Scientist: The target is a bacterial phosphoribosylglycinamide formyltransferase, an enzyme of purine biosynthesis. Its sequence is: MADLKKLAIFISGRGSNMQSIVNACQSGKIPAEVAIIISNRADAAGLEFAKNKNIPTAVINHKDFPSRATFEDALQQALAPYNVDLICLAGFMRVLTDHFITKWPEKILNIHPSLLPKFKGLHPQRQALEAGESESGCSVHYVVPELDSGPVILQKTVPIEADDTEESLSARILEQEHTAYPEAIRKILS

The site spans several loops and neighbouring helices. The starting design is a 65-residue minibinder: MTNEEIIEKLKEKDITVIDYKNDDDGDDDLFVYRSPKGKLVIDILKDDISTESYTGTDDEVLSKI

Folding the sequences together gives this model.
């Protein structure tokens, strides 16, 4: 029997997408196991979820390093014992550089709450509302050094309602993210 | 100001739209892009937590940073 693929998940906070991925792996919907969850913050609430699921965790605080490259070297060291096949960013707030990304060609995933290539950046829901779009959604994509620019694996659409705020649209998109991210991972690993 | 003095005042006004990653040793991440209506946007993610945002015409944004 072939060994399951191994995922690493990077978080900075609660990591609701991390939780969806973990649950999908443990239920068998994704043919993989989550080998390690790494947070750049010790106070990330997602760490408690990971511990309750008996998943190894590591805290690697970016502030302990004099540069992004040395922080990213520490990420590599933490990953090495786990023979990771795929890295999933799930609310990870550090922007990774080409120093790290080029060591993981086509092996780092992210989810962005827009229908890429539309509305890259930090406020995609605000941008969608400002543009007067009738739909928005989320995109799971490979990470490349250019922000939000890697190949898209899967998208989910949601309607934009006339009375939506940035908050209400974000919540509607997040519900779809929790489905989209596990589905995209299953697609890649199949 | 910094993030390399906001990329040397957006390369001395030739302003390139950049999906920028921060290469300095600071904790802030700088994002420079165009909004759907063509406005220049500069978002600075401060220490993973908060965002400073500047949006407007190129001249308006340059005057605020």
């Amino acid at each position: 029997m072939a060994d399951l693929k191994k995922l690493a998940i990077f978080i900075s906070g609660r990591g609701s997408n991390m939780q969806s991925i973990v649950n999908a792996c443990q239920s068998g919907k994704i043919p993989a196991e989550v080998a390690i969850i790494i947070s750049n913050r010790a106070d990330a609430a997602g760490l408690e979820f990971a511990k309750n699921k008996n998943i190894p965790t590591a805290v690697i605080n970016h502030k302990d390093f004099p540069s992004r490259a040395t922080f990213e070297d520490a990420l590599q060291q933490a990953l090495a014992p786990y023979n990771v096949d795929l890295i999933c960013l799930a609310g990870f707030m550090r922007v990774l550089t080409d120093h790290f990304i080029t060591k993981w060609p086509e092996k780092i995933l992210n989810i962005h709450p827009s229908l890429l290539p539309k509305f890259k950046g930090l406020h995609p829901q605000r941008q969608a509302l400002e543009a007067g779009e009738s739909e928005s959604g989320c995109s799971v994509h490979y990470v490349v050094p250019e922000l939000d620019s890697g190949p898209v694996i899967l998208q989910k659409t949601v309607p934009i309602e006339a009375d939506d705020t940035e908050e209400s649209l974000s919540a509607r998109i997040l519900e779809q993210e929790h489905t989209a991210y596990p589905e995209a991972i299953r697609k890649i690993l199949s | 100001m910094t993030n390399e003095e906001i990329i040397e005042k957006l390369k001395e006004k030739d302003i390139t739209v950049i999906d920028y990653k921060n290469d300095d040793d600071g904790d802030d991440d700088l994002f420079v892009y165009r909004s759907p209506k063509g406005k220049l946007v500069i978002d600075i993610l401060k220490d993973d937590i908060s965002t400073e945002s500047y949006t407007g015409t190129d001249d308006e944004v340059l005057s605020k940073i």

Colleague: All the structures and binding changes we discuss are predicted by a model rather than measured.

Scientist: Call the best design so far the parent. In the first round, does I49D improve on the starting design?

Colleague: Yes, predicted binding improves, and I49D is carried forward. The start has no reliable placement on the target. Now binder Asp49, on strand 4, forms salt bridges with target Arg41 and Arg94 and rests against Met93. A carboxylate plausibly suits these positive neighbours better than hydrophobic isoleucine.

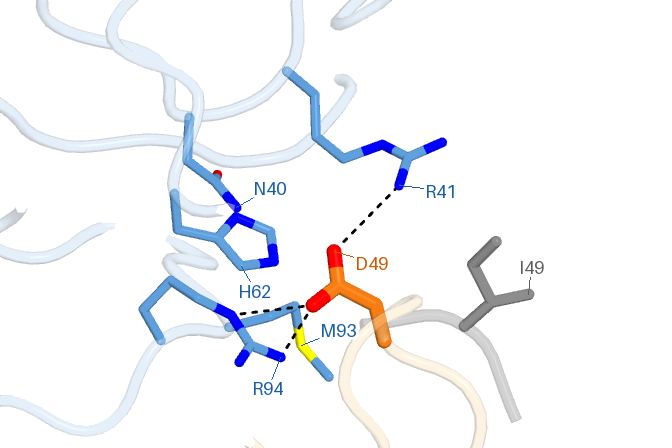
I49D with target Asn40, Arg41, His62, Met93 and Arg94; the old side chain is gray, the new one orange and target residues blue. Here and below, any dashes link polar atoms that lie close in one sampled model; the description keeps to bonds found in a majority of the models.

Scientist: Would F31L/K46Y/D49N strengthen the grip?

Colleague: No, the predicted grip is far weaker. In the parent, Phe31 lies against target Leu122 and Leu147, Lys46 makes a backbone hydrogen bond to target Arg94, and Asp49 pairs with both arginines. The variant cannot be placed with confidence. Losing the charge at 49 may matter, but the three substitutions can't be separated.

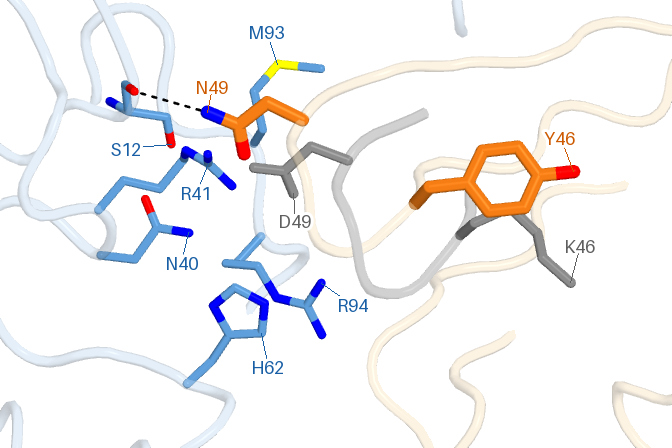
D49N and K46Y with target residues including Arg41, Met93 and Arg94.

Scientist: Is F31S a poorer binder than the parent?

Colleague: Yes, it is predicted to be poorer. Phe31, on binder strand 2, covers target Leu122 and Leu147, whereas the serine variant has no dependable binding mode. A small polar side chain probably leaves that hydrophobic patch unfilled.

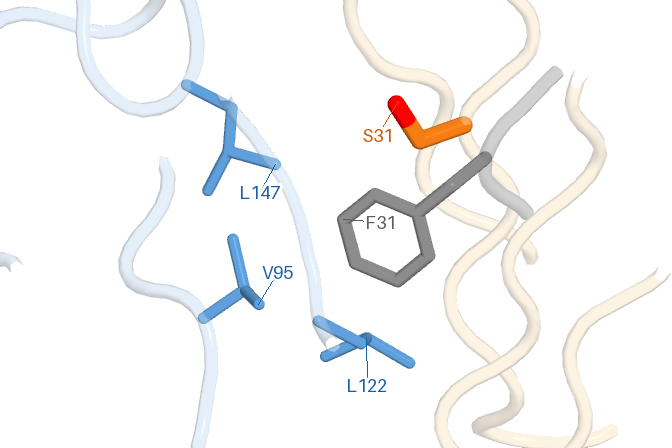
F31S with target Val95, Leu122 and Leu147.

Scientist: How would you sort D29E/S35T/D49G: stronger, weaker or no change?

Colleague: Weaker, as modelled. The parent's Asp29 forms a salt bridge with target Arg68 and touches Val95, while its Ser35 hydrogen-bonds to target Glu130. The variant finds no convincing pose. Glycine removes the carboxylate at 49, though the two conservative substitutions could also contribute.

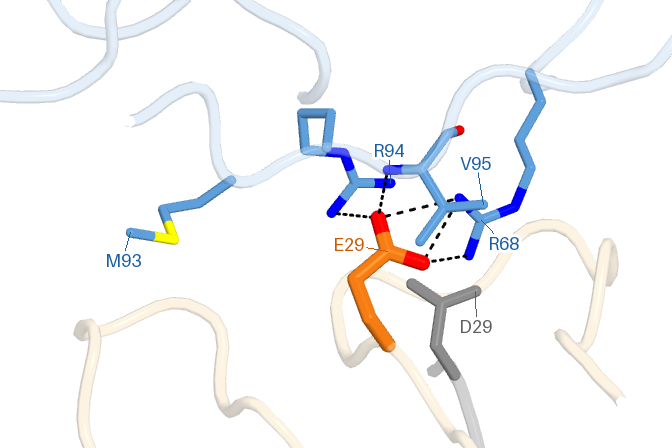
D29E with target Arg68, Met93, Arg94 and Val95.

Scientist: Tell me if D19E compromises binding.

Colleague: It doesn't; predicted binding is far stronger, and this becomes the parent. Asp19, on binder strand 1, sits near the like charge of target Glu146. Glu19 instead lies against target Arg68 and forms a salt bridge with it. Elsewhere, binder Asp14 and Ile15 gain contact with target Lys120, Asp14 through a salt bridge as well as packing. The longer side chain may both escape repulsion and let the binder settle better.

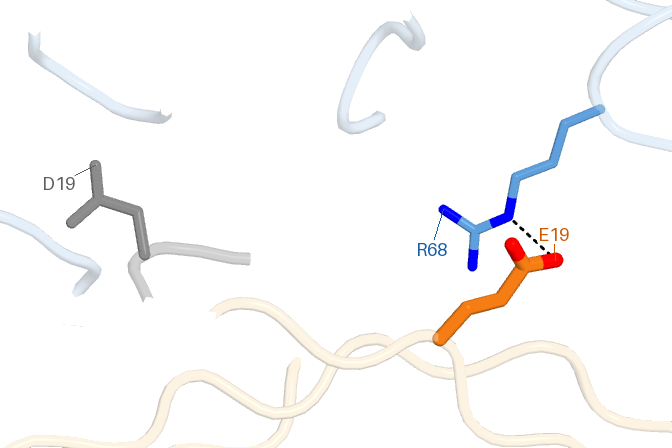
D19E with target Arg68, the old binder laid onto the new pose.

Scientist: Would you expect V61I to destabilise the complex?

Colleague: Yes, the complex is expected to be much less stable. Neither residue at this position in binder helix 2 keeps contact with the target, yet binder Asp14 and Ile15 lose target Lys120. The extra bulk may disturb the binder's own packing, but the contacts don't show how.

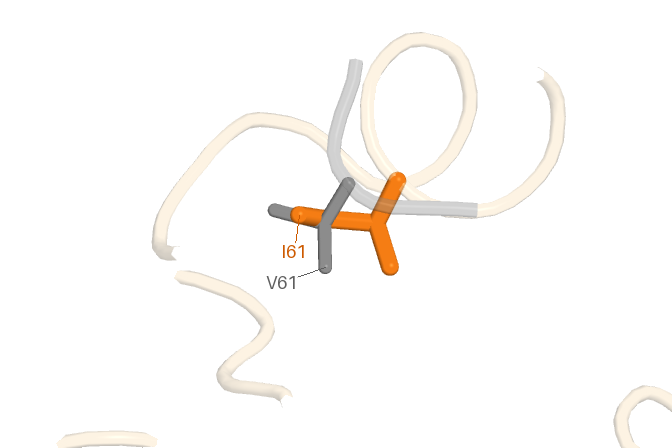
V61I, with no target residue close enough to draw.

Scientist: Compared with the parent, does Y33F improve binding?

Colleague: No, predicted binding declines sharply. Tyr33, on binder strand 2, rests on target Gln127. Phe33 touches Gly121 too, and the pose shifts. Binder Pro36, Lys37 and Asp43 gain contacts with target Phe119, Ala131 and the Leu122 backbone respectively, but the hold on Lys120 goes. The hydroxyl may help set the binder's orientation.

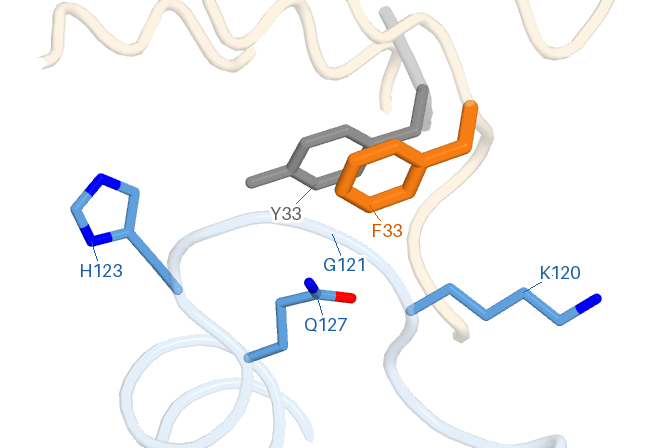
Y33F with target Lys120, Gly121, His123 and Gln127.

Scientist: Would E52V tighten the binder's grip?

Colleague: No, it greatly weakens the modelled grip. Neither side chain at this strand 4 position has a lasting target contact. Binder Tyr20 gains packing with target Val95, and binder Asp27 a backbone hydrogen bond to target Arg68, while the Lys120 contacts vanish. The effect appears indirect.

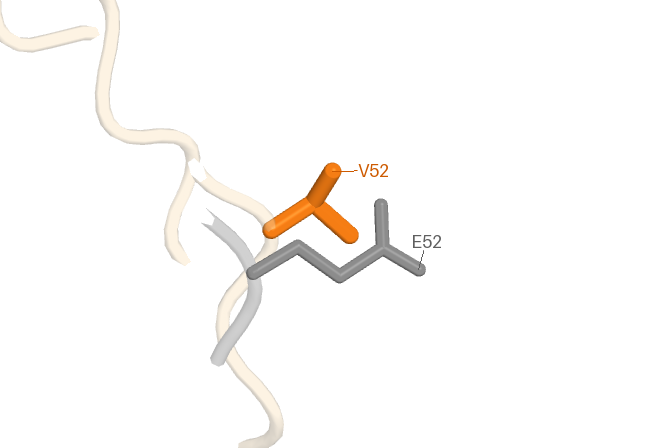
E52V, with no target residue within drawing range.

Scientist: Does K13R make a poorer binder than the parent?

Colleague: Yes, a far poorer one in the prediction. Lys13, in a binder loop, only grazes target Glu146, and Arg13 has no steady partner. Its neighbours Asp14 and Ile15 let go of target Lys120, so the bulkier arginine may unsettle the loop.

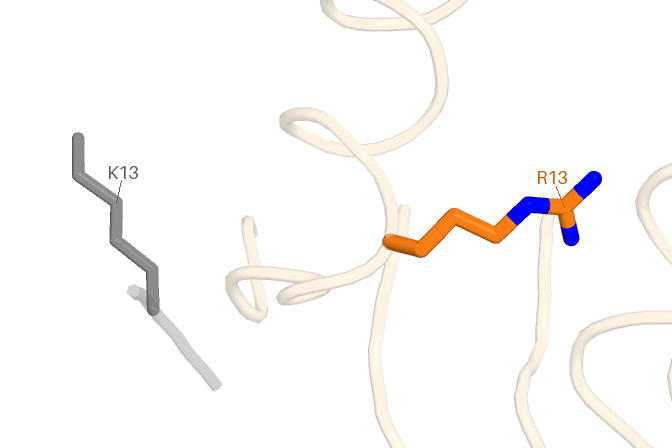
K13R, the old binder laid onto the new pose, with no target residue near enough to draw.

Scientist: Where does S53L fall: stronger, weaker or unchanged?

Colleague: Much weaker, as computed. Ser53, on binder strand 4, hydrogen-bonds to target Arg126, whereas leucine can only lean against it. Binder Asp27 gains backbone hydrogen bonds to target Arg68 and Arg94, and binder Asp43 a hydrogen bond to target His123, but Lys120 is released again. A small polar residue seems the better fit.

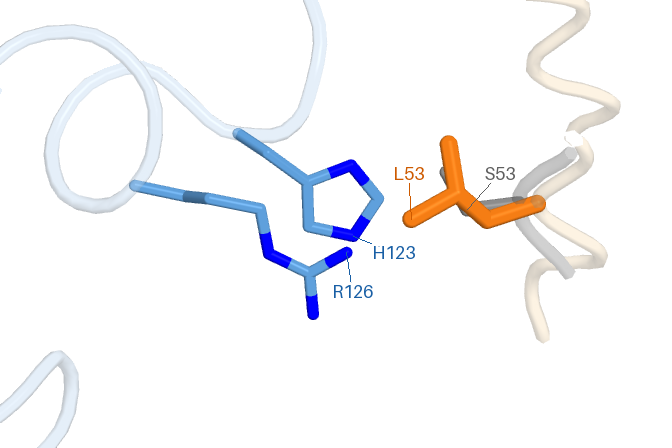
S53L with target His123 and Arg126.

Scientist: Does F31E compromise binding?

Colleague: Yes, predicted binding is badly compromised. In this parent, Phe31 contacts target Val95, Leu122 and Leu147; Glu31 keeps only the leucines. Binder Ile15 also loses target Leu147, Asp27 its salt bridge to target Arg68, and Ser35 its hydrogen bond to target Glu130. Burying a charge against hydrophobic residues is probably costly.

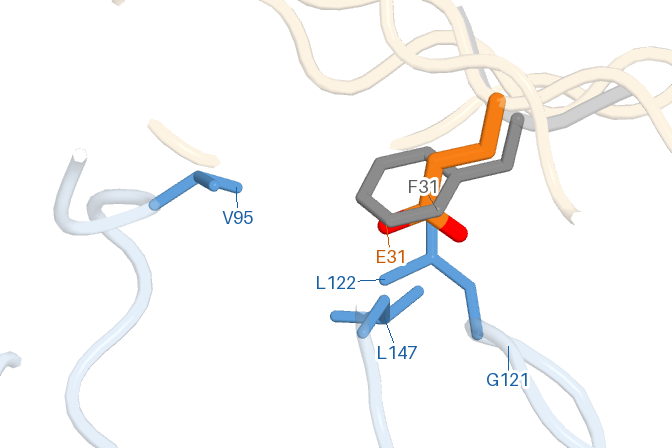
F31E with target Val95, Gly121, Leu122 and Leu147.

Scientist: Would F31K/P36V/K37R destabilise the complex?

Colleague: Yes, severely, according to the prediction. Besides Phe31 on its patch, the parent has loop residue Pro36 against target Gln127, Glu130 and Ala131, and Lys37 against target Glu130. The variant has no trustworthy placement. Lysine at 31 plausibly suits the patch no better than serine or glutamate, but this round doesn't isolate it.

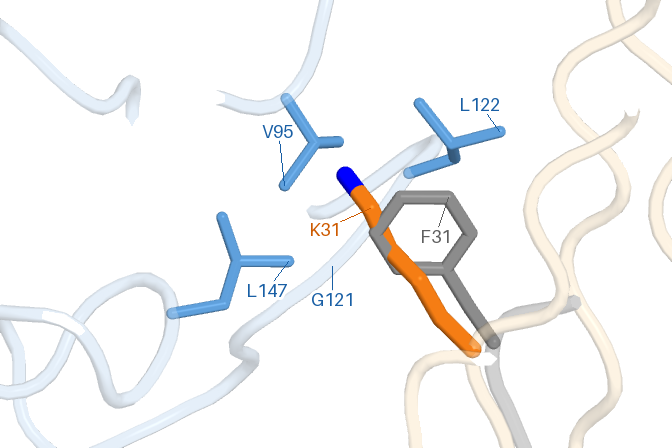
F31K with target Val95, Gly121, Leu122 and Leu147.

Scientist: Does T16I/V32I/I42L bind better than the parent?

Colleague: Yes, predicted binding improves, and all three join I49D and D19E in the parent. These positions, on binder strands 1, 2 and 3, make no persistent target contact before or after. Better packing within the binder is one possibility, but the contacts don't explain the gain, and no single substitution can take the credit.

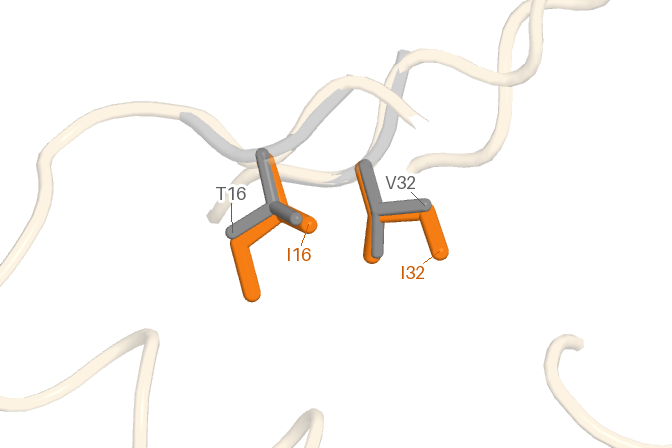
T16I and V32I, with no target residue close enough to draw.

Scientist: Would D47V strengthen the hold on the target?

Colleague: No, computed binding stays roughly where it is, so the parent stands. Asp47, in a binder loop, makes a backbone hydrogen bond to target His62 and touches Lys63. Valine keeps the bond and loses Lys63, suggesting that the backbone matters more here than the side chain.

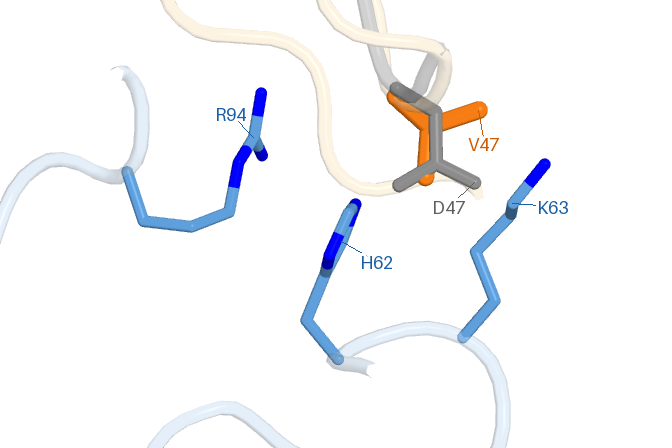
D47V with target His62, Lys63 and Arg94.

Scientist: Is E19Q a poorer binder than the parent?

Colleague: No, it is predicted to be about equivalent, and Glu19 stays. Gln19 still lies against target Arg68, though the salt bridges to it from binder positions 19 and 27 are gone. The earlier gain from D19E may therefore owe more to side-chain length, or relief of repulsion, than to the new charge pair.

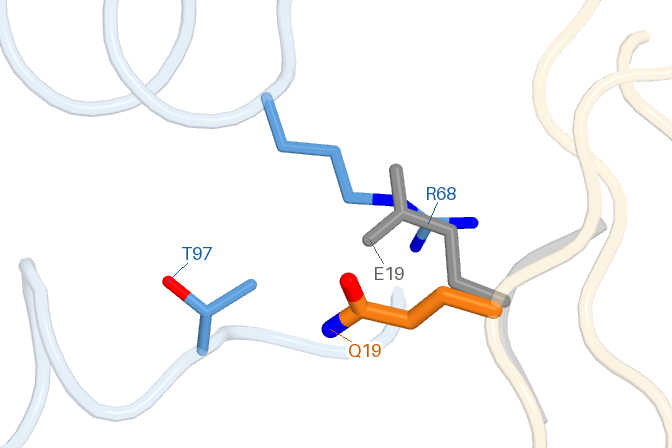
E19Q with target Arg68 and Thr97.

Scientist: Sort K37R on its own: stronger, weaker or no change?

Colleague: No real change is predicted, and it isn't kept. Both long, positive side chains rest against target Glu130. That points to F31K, P36V or both in the earlier triple substitution, although the parent has changed since.

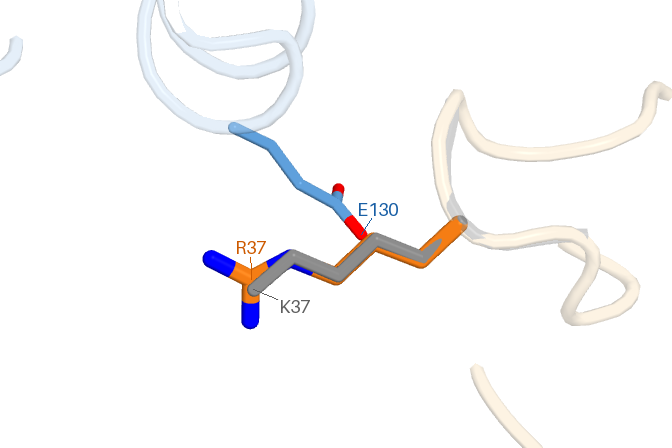
K37R with target Glu130.

Scientist: Tell me whether V17I compromises binding.

Colleague: No, modelled binding is intact at about the same level, and the parent keeps Val17. Either residue on binder strand 1 contacts target Leu147, so the extra carbon seems to add little.

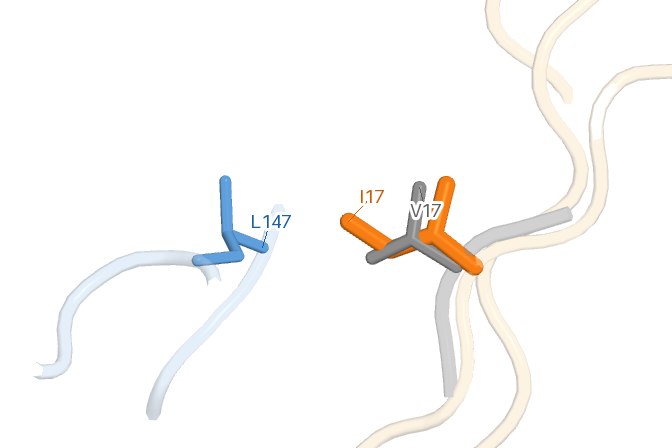
V17I with target Leu147.

Scientist: Would you expect R34K to destabilise the complex?

Colleague: No, its stability is expected to stay about the same, and Arg34 remains. On binder strand 2, arginine only brushes target Gln127 and lysine makes no regular contact, so there is probably little to lose.

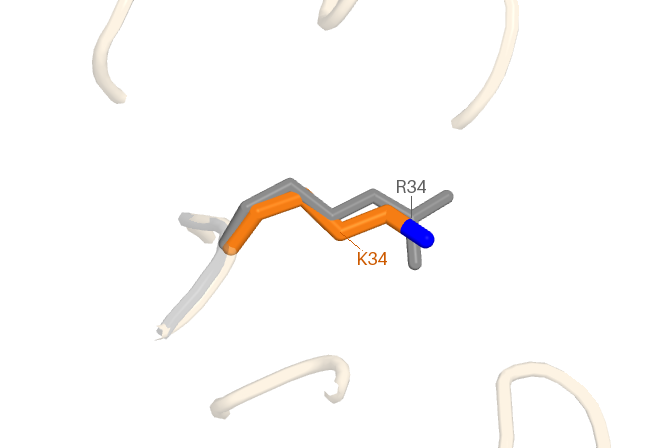
R34K, with no target residue near enough to draw.

Scientist: Which design is best overall?

Colleague: The one carrying T16I/D19E/V32I/I42L/I49D: MTNEEIIEKLKEKDIIVIEYKNDDDGDDDLFIYRSPKGKLVLDILKDDDSTESYTGTDDEVLSKI

It is predicted to bind far better than the start, with a confidently modelled interface.

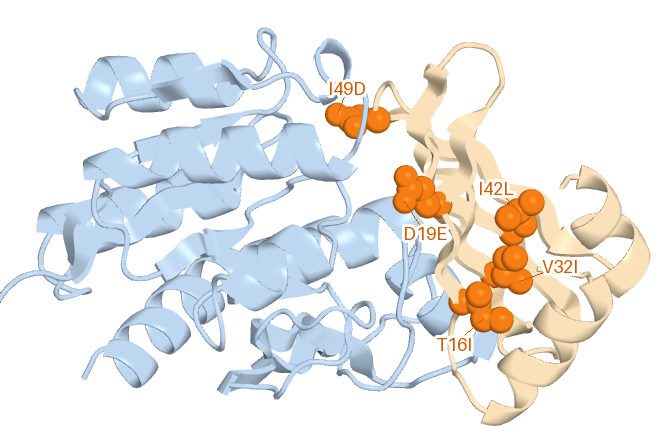
The whole final complex, with the target pale blue, the binder pale orange and side chains that differ from the start as orange spheres.

Scientist: So what does this target want from a binder?

Colleague: The predictions favour a hydrophobic contact flanked by acidic residues. Binder Phe31 covers target Leu122 and Leu147, with Ile15 and Val17 also against Leu147, and binder Leu45 meets target Met93. Among the binder's acids, Asp49 pairs with target Arg41 and Arg94, Asp27 and Asp29 with target Arg68, and Asp14 with target Lys120. At binder position 19, glutamate or glutamine reaches Arg68. Along the target helix from Arg126 to Ala131, the favoured design keeps its own Tyr33, Pro36, hydrogen-bonding serines at 35 and 53, and a long basic residue at 37. Several of these roles rest on contacts rather than isolated substitutions.

The predictions disfavour small polar or charged residues at binder position 31, aspartate at 19, phenylalanine at 33 and leucine at 53, and every variant that replaces Asp49 fares worse. They also argue for protecting the contact with target Lys120, whose loss accompanies several large declines. Those include K13R, E52V and V61I, so even positions with little or no target contact need care.